Shaping a nanobody against bacterial biotin carboxylase

How does a binder hold on to a surface where greasy side chains, charged groups and exposed backbone lie side by side? It has to cover the nonpolar parts without stranding polar groups away from water. That was the problem posed by our target, a segment of bacterial biotin carboxylase. Every structure and outcome I describe was predicted by a model, and none came from an experiment.

The target sequence was: MKQVAANMAGTVFKVLVQAGDVVTAGQDLIVLESMKMEIPFAAEGAGKVAEVKVQVGDFVNEGDILVVLEE

The starting nanobody was: QVQLVETGGGSVQAGDSLTLSCAASERISSNYLVGWYRQVPGKEREPVAALLIRTGETNYADSVEGRFTISRDNAKNTMYLRMSSLKPEDTAVYYCAAINLLISPSSPSYWGQGTQVTVSS

In silico complex, binder last:
Amino acid sequence: MKQVAANMAGTVFKVLVQAGDVVTAGQDLIVLESMKMEIPFAAEGAGKVAEVKVQVGDFVNEGDILVVLEE
Amino acid sequence: QVQLVETGGGSVQAGDSLTLSCAASERISSNYLVGWYRQVPGKEREPVAALLIRTGETNYADSVEGRFTISRDNAKNTMYLRMSSLKPEDTAVYYCAAINLLISPSSPSYWGQGTQVTVSS
């Protein structure tokens, strides 16, 4: 299991995946709203989503876990 | 890894313009948000301007909107902050940054060393 953390603070604007989804490298997973911008955060590599730990409207800080991936 | 070096800071008077440069030691990929932050002693570092490389979208802090412009020259691996109509409140250390948008962080985010901007009334 690999925990994937936010690289900056923001409010969760969109959640683009759910548990059980298979993702590929470069696939957007979460969109944060920060600095009045919608900032997509993408998977670095392929994986299967084990858990999504956030929902639309949540505020997150750098280091907060967003998604858990299986490997 | 990538080094970011700010230049162009200095002392100017209110109403003047100044352009900051941020040279990267190598290409910054489309998986980064690039931007400028500033910090006044005793306060938290705050965002000033950002550019999303993947789309070219830019945005600015309310306090600088209409006065500051972020831009990038891909061929030179250099980002700019053109600051006009400067105010004493703009006095700060300015940092350029590249924030990694891949949420499995094998690649780090990068920060420059900062350059001082001082605006006298």

I number each chain sequentially, without an antibody scheme. At each step a script mutated the working design, meaning the best binder so far. Mutated residues are always the binder's, and the partners they touch are the target's.

The first step was I99F in CDR3, where Ile99 lay against the target's Asn7 and Met8. The predicted consequence was a large improvement in binding, and this became the working design. Phe99 kept both partners, and its broader ring probably covered them better. Elsewhere, the binder's Leu33 reached Met35, while its Arg54 left Pro40 and its Glu65 lost a salt bridge to Lys36.

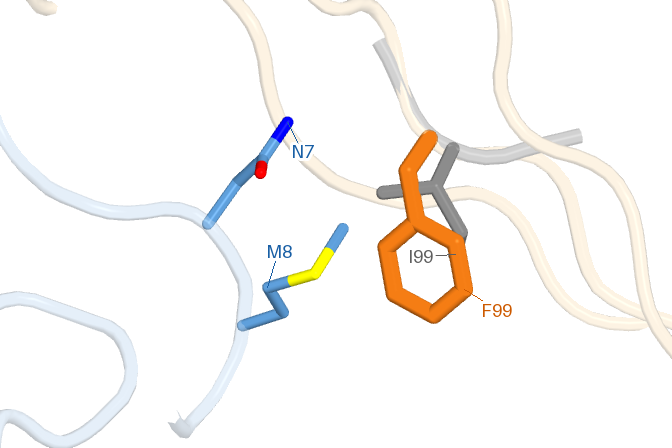
I99F beside Asn7 and Met8, with the old side chain gray, the new one orange and target residues blue. Throughout, dashed lines are the polar contacts of just the one model drawn; a bond that most other predictions lack is treated as absent in the text.

Next came I103L and P105E in CDR3. Ile103 touched Val4 and Phe41 and made a backbone hydrogen bond with Ala42, while Pro105 rested on Lys2 and Gln3. Our calculations indicated that the pair was roughly neutral toward complex formation, so it was set aside. Leu103 kept those contacts and added a backbone bond to Glu44. Glu105 kept its neighbors but sat near the like-charged Glu71, and the binder's Ser104 lost its hydrogen bond to Glu44. Small gains and losses may have cancelled.

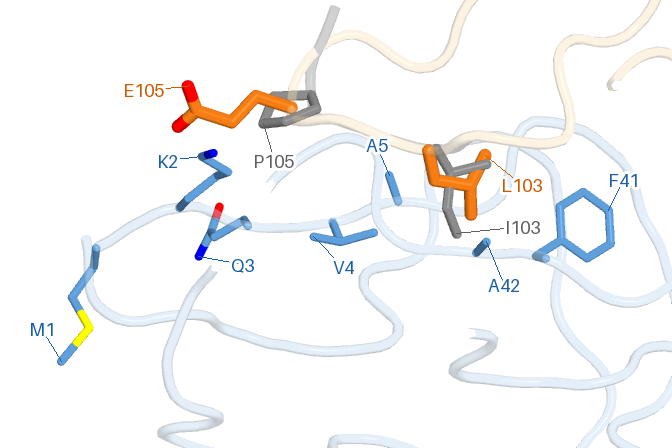
I103L and P105E near the target's Lys2, Gln3, Val4, Phe41 and Ala42.

Step three combined L33E in CDR1 with L52G in CDR2. Leu33 nestled among Met8, Met35 and Met37, and Leu52 grazed Met37, Glu38 and Pro40. Compared with the working design, the pair was predicted to reduce affinity sharply. No reliable bound arrangement emerged. A carboxylate among methionines was plausibly costly, though glycine may also have loosened CDR2.

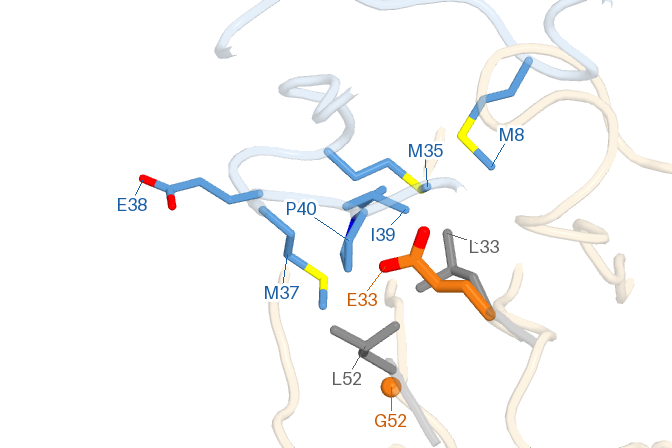
L33E and L52G overlaid on the earlier pose, near the target's Met8, Met35, Met37 and Pro40.

Step four brought L33N, A50I, F99L and S107T. Leu33 met the three methionines, Ala50 in CDR2 touched Met35, Phe99 covered Asn7 and Met8, and Ser107 in CDR3 brushed Asn7 and Glu44. In this variant, predicted recognition of the target was far poorer. The model could not place the binder with confidence. Disturbed packing around the methionines was a possible cause, but no single mutation could be blamed.

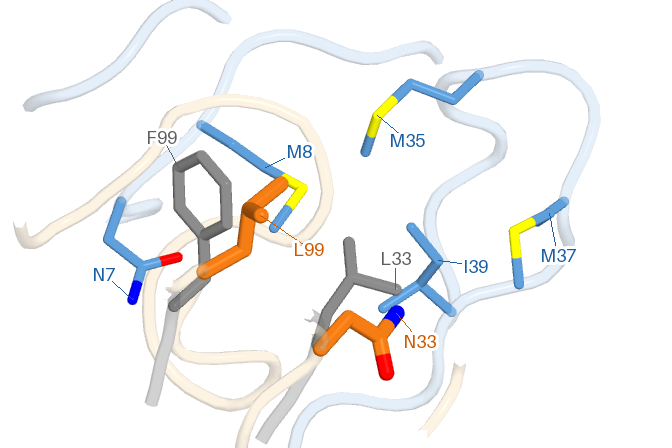
L33N and F99L overlaid on the earlier pose, near the target's Asn7, Met8, Met35 and Met37.

Then came E57V and I103H. Glu57 in CDR2 leaned on Met37, and Ile103 on Val4 and Phe41. The resulting binder was computed to underperform the working design by a wide margin. Val57 still touched Met37, and His103 even added contacts with Ala6 and Asn7 and a hydrogen bond to the Ala5 backbone, though the binder's Ser104 stopped resting on Glu44. Perhaps burying a polar ring cost more than the new contacts repaid, but Val57 could also have contributed.

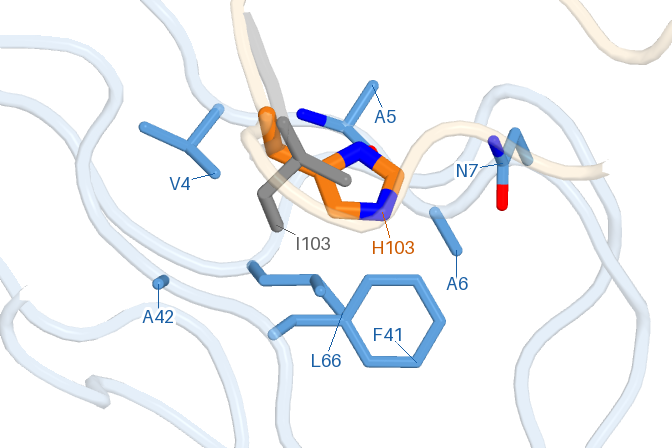
I103H among the target's Val4, Ala5, Ala6, Asn7 and Phe41.

Step six made R54W, E57I, F99Q and P105G. Arg54 in CDR2 formed a salt bridge with Asp28, Glu57 touched Met37, Phe99 covered Asn7 and Met8, and Pro105 met Lys2 and Gln3. The predicted consequence was much weaker binding, with no trustworthy pose. Giving up a charge pair, the phenyl ring and a rigid proline together was probably too much.

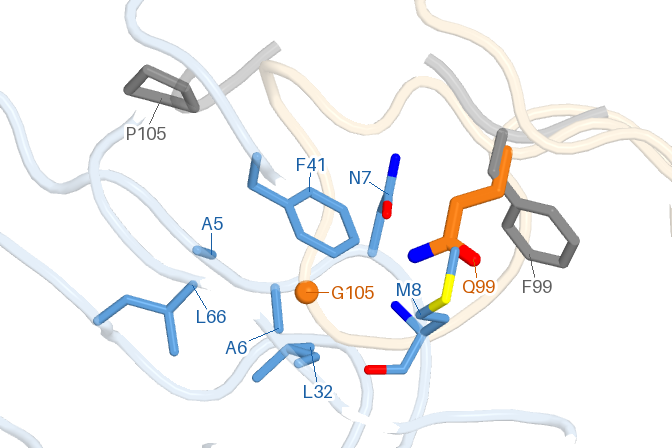
P105G and F99Q overlaid on the earlier pose, near the target's Ala5, Asn7, Met8 and Phe41.

Step seven paired Y32F with N100S. Tyr32 in CDR1 had no lasting target contact, and Asn100 in CDR3 bonded to Asn7 through its backbone. Our calculations indicated little effect on complex formation, and the working design stayed. Phe32 remained off the interface, Ser100 kept the bond, and a few contacts appeared elsewhere. The tolerance made sense, since a backbone bond need not depend on the side chain.

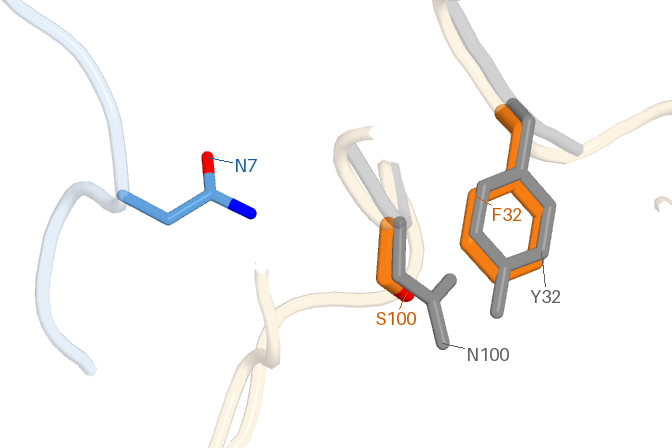
N100S and Y32F with the target's Asn7.

Step eight changed CDR3 with F99I, N100Q, S104A and S107D. Phe99 covered Asn7 and Met8, Asn100 bonded to Asn7, Ser104 hydrogen-bonded to Glu44, and Ser107 skimmed Asn7 and Glu44. This set was predicted to reduce affinity greatly. Ile99 and Gln100 kept their partners, Ala104 made only glancing contacts, and Asp107 made none that lasted. Undoing the first step was the likeliest cause, although the other mutations may have added to it.

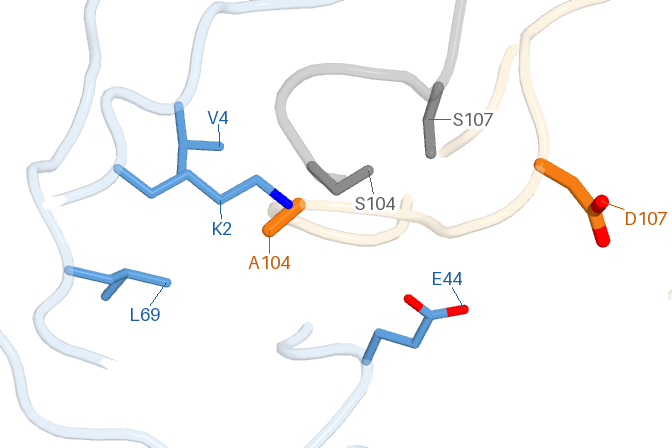
S104A and S107D with the target's Lys2, Val4, Glu44 and Leu69.

Step nine introduced L33I, N59Y, L101A and L102Y. Leu33 sat among the methionines, and Asn59 in CDR2 against Lys36 and Met37. In CDR3, Leu101 lay on Ile39 and Phe41 with its backbone bonded to Ala42, and Leu102 touched Ala42 and Glu44. Modelled recognition was far poorer than in the working design, and no dependable complex formed. A cavity at position 101 or crowding by the tyrosines might have been responsible.

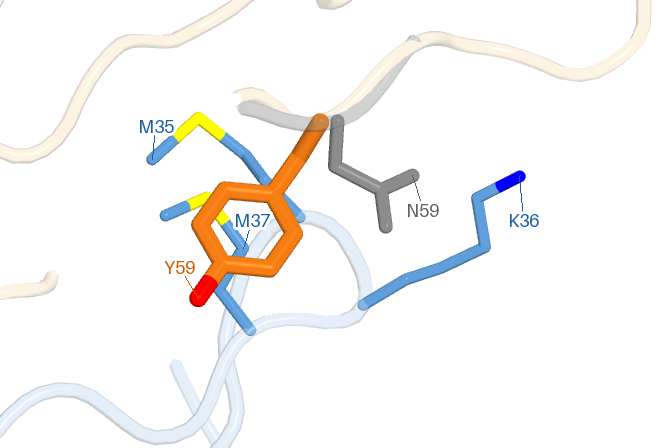
N59Y overlaid on the earlier pose, beside the target's Met35, Lys36 and Met37.

Step ten joined F99I to P105E, replacing the ring over Asn7 and Met8 and the proline by Lys2 and Gln3. This binder was predicted to fall far short of the working design. Ile99 kept both partners, Glu105 had no stable contact, and the binder's Leu33 lost Met35. Since P105E had been tolerated in step two, suspicion again fell on losing the ring.

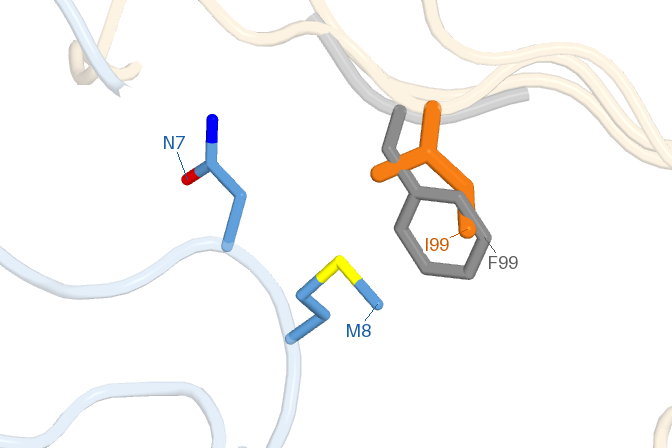
F99I beside the target's Asn7 and Met8.

Step eleven was L33E with L101R, at the leucines facing the methionine cluster and the Ile39 and Phe41 patch, respectively. The computed consequence was a large loss of binding, with no convincing pose. Both mutations put charge against nonpolar surface, where the cost of shedding water would probably go unpaid.

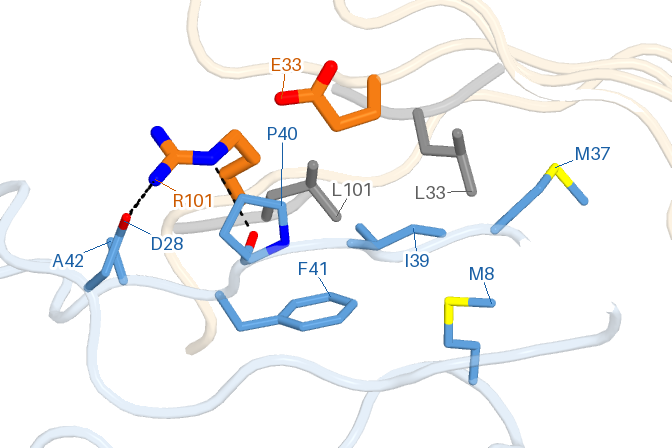
L101R and L33E with the target's Met8, Met37, Ile39 and Phe41.

Step twelve combined T55K, I103L, P105E and S107N. Thr55 in CDR2 had no regular partner, Ile103 lay on Val4 and Phe41, Pro105 met Lys2 and Gln3, and Ser107 brushed Asn7 and Glu44. Our calculations indicated that the set favored complex formation, and all four mutations entered the working design. Lys55 grazed Glu38, Leu103 added Leu66, Glu105 touched Lys2 while lying near Glu71, and Asn107 settled against Asn7. The binder's Ser104 lost its hold on Glu44. Because I103L with P105E had been neutral, the gain presumably needed Lys55, Asn107 or both.

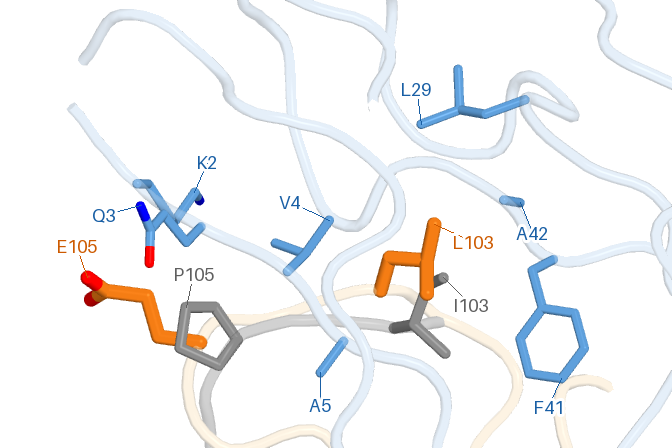
I103L and P105E near the target's Lys2, Val4, Leu29 and Phe41.

Step thirteen was S104H alone, at a serine that now only skimmed Gln3, Val4, Ala5 and Glu44. Compared with the new working design, it was predicted to leave affinity about the same, and it was not kept. His104 rested on Glu44, suggesting that there was room for a larger residue but little reward for this one.

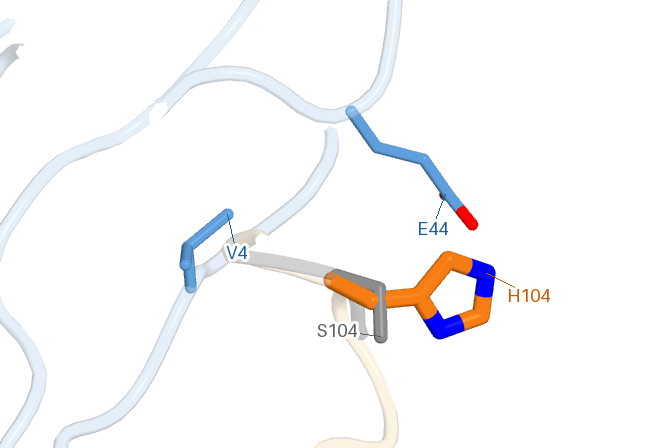
S104H beside the target's Val4 and Glu44.

Step fourteen made L101M, E105Y, P108F and S109T, all in CDR3. Leu101 lay on Ile39 and Phe41, Glu105 touched Lys2, Pro108 grazed Asn7, and Ser109 hydrogen-bonded to Glu62. In this variant, predicted recognition was much poorer. Met101 and Tyr105 kept those partners, Phe108 found no steady one, and Thr109 bonded to the Asn7 backbone instead. The binder's Arg54 lost Asp28 and Pro40. A reshaped CDR3 may have shifted the whole binder, but the contacts singled out no culprit.

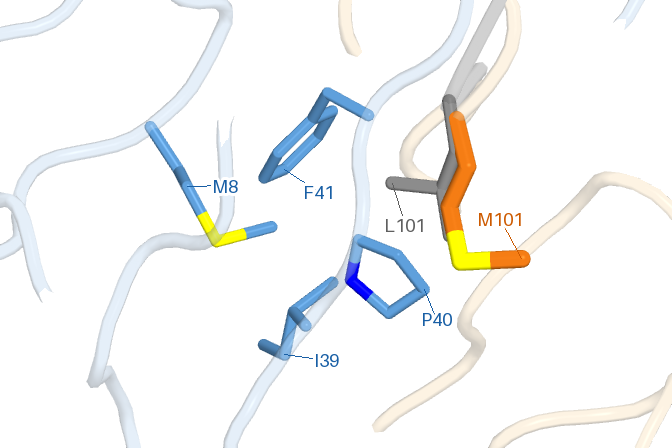
L101M among the target's Met8, Ile39, Pro40 and Phe41.

Step fifteen paired S104T with S109P. Ser104 lightly touched Glu44 and residues around Val4, and Ser109 bonded to Glu62. This binder was predicted to outbind the working design and replaced it. Thr104 packed against Glu44 and Pro109 against Glu62, while the binder's Asn107 traded packing on Asn7 for a backbone hydrogen bond. A branched residue and a proline may have steadied the loop, though their shares could not be separated.

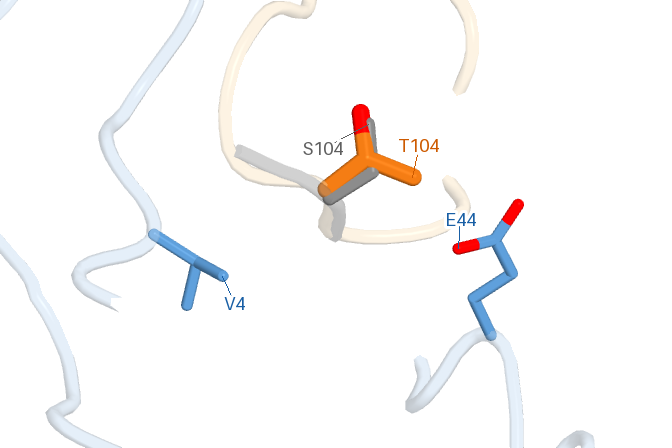
S104T beside the target's Val4 and Glu44.

Step sixteen swapped isomers with L102I and L103I. Leu102 touched Ala42 and Glu44, and Leu103 now touched Val4, Leu29 and Phe41. Our calculations indicated that the swap was about neutral toward complex formation, so the leucines stayed. Ile102 lost Ala42 and Ile103 lost Leu29, but the backbone bond from position 103 to Ala42 survived. Either aliphatic shape apparently served.

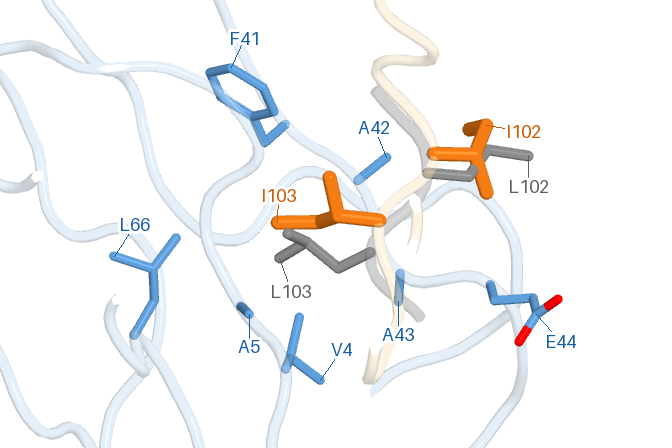
L103I and L102I near the target's Val4, Phe41, Ala42 and Glu44.

Step seventeen brought L52Y and T104E, where Leu52 rested on Met37 and Thr104 on Glu44. Compared with the working design, the pair was predicted to reduce affinity, and it was dropped. Tyr52 added Pro40, but the binder's Arg54 and Lys55 both lost that residue, and the salt bridge to Asp28 broke. Glu104 stayed against Glu44. The tyrosine may have displaced its neighbors, and the two glutamates may have repelled each other.

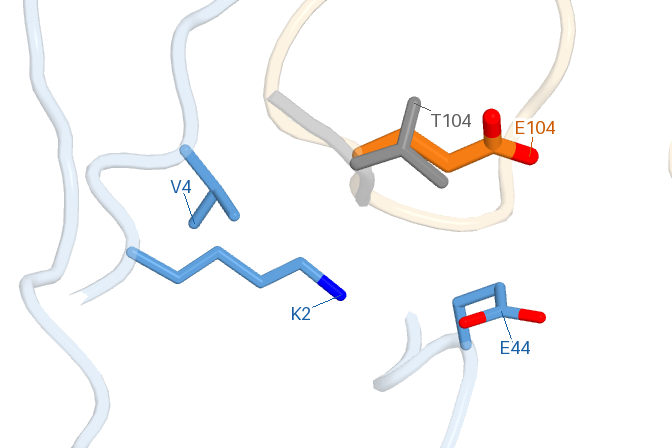
T104E with the target's Lys2, Val4 and Glu44.

The best design overall was therefore the one from step fifteen, carrying T55K, I99F, I103L, S104T, P105E, S107N and S109P. It was predicted to bind far better than the start, with a confidently modelled interface.

Its sequence was: QVQLVETGGGSVQAGDSLTLSCAASERISSNYLVGWYRQVPGKEREPVAALLIRKGETNYADSVEGRFTISRDNAKNTMYLRMSSLKPEDTAVYYCAAFNLLLTESNPPYWGQGTQVTVSS

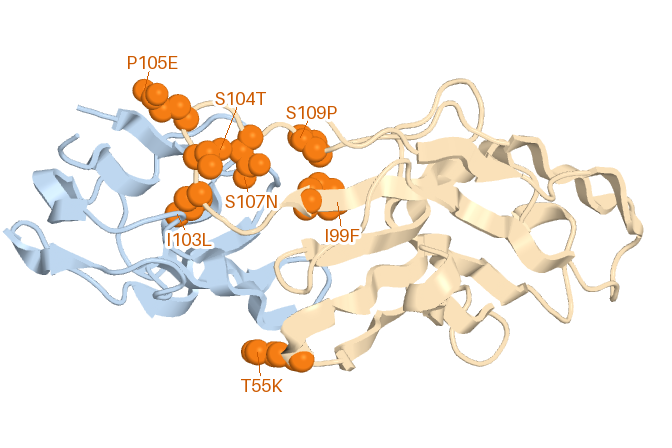
The final complex, with the target pale blue, the binder pale orange and side chains that differ from the start as orange spheres.

So what did this target want? Most clearly, the predictions favored phenylalanine at binder position 99, over the target's Asn7 and Met8. They favored leucine at 33 by the methionines and at 101 on Ile39 and Phe41, although replacements there were only tried alongside other mutations. Leucine or isoleucine served at 102 and 103, with the backbones of 101 and 103 bonded to Ala42. Around that core, the favored design paired its Arg54 with the target's Asp28 and its Asp62 with Lys36. It also carried Lys55 with Asn107, and Thr104 with Pro109, each supported only in combination.

The predictions disfavored variants that removed the ring at 99, put charged or polar groups on the nonpolar patches, or lost the Asp28 salt bridge. Even conservative replacements at 33 and 101 appeared only in much poorer variants. Extra contacts alone were no guarantee of better predicted binding.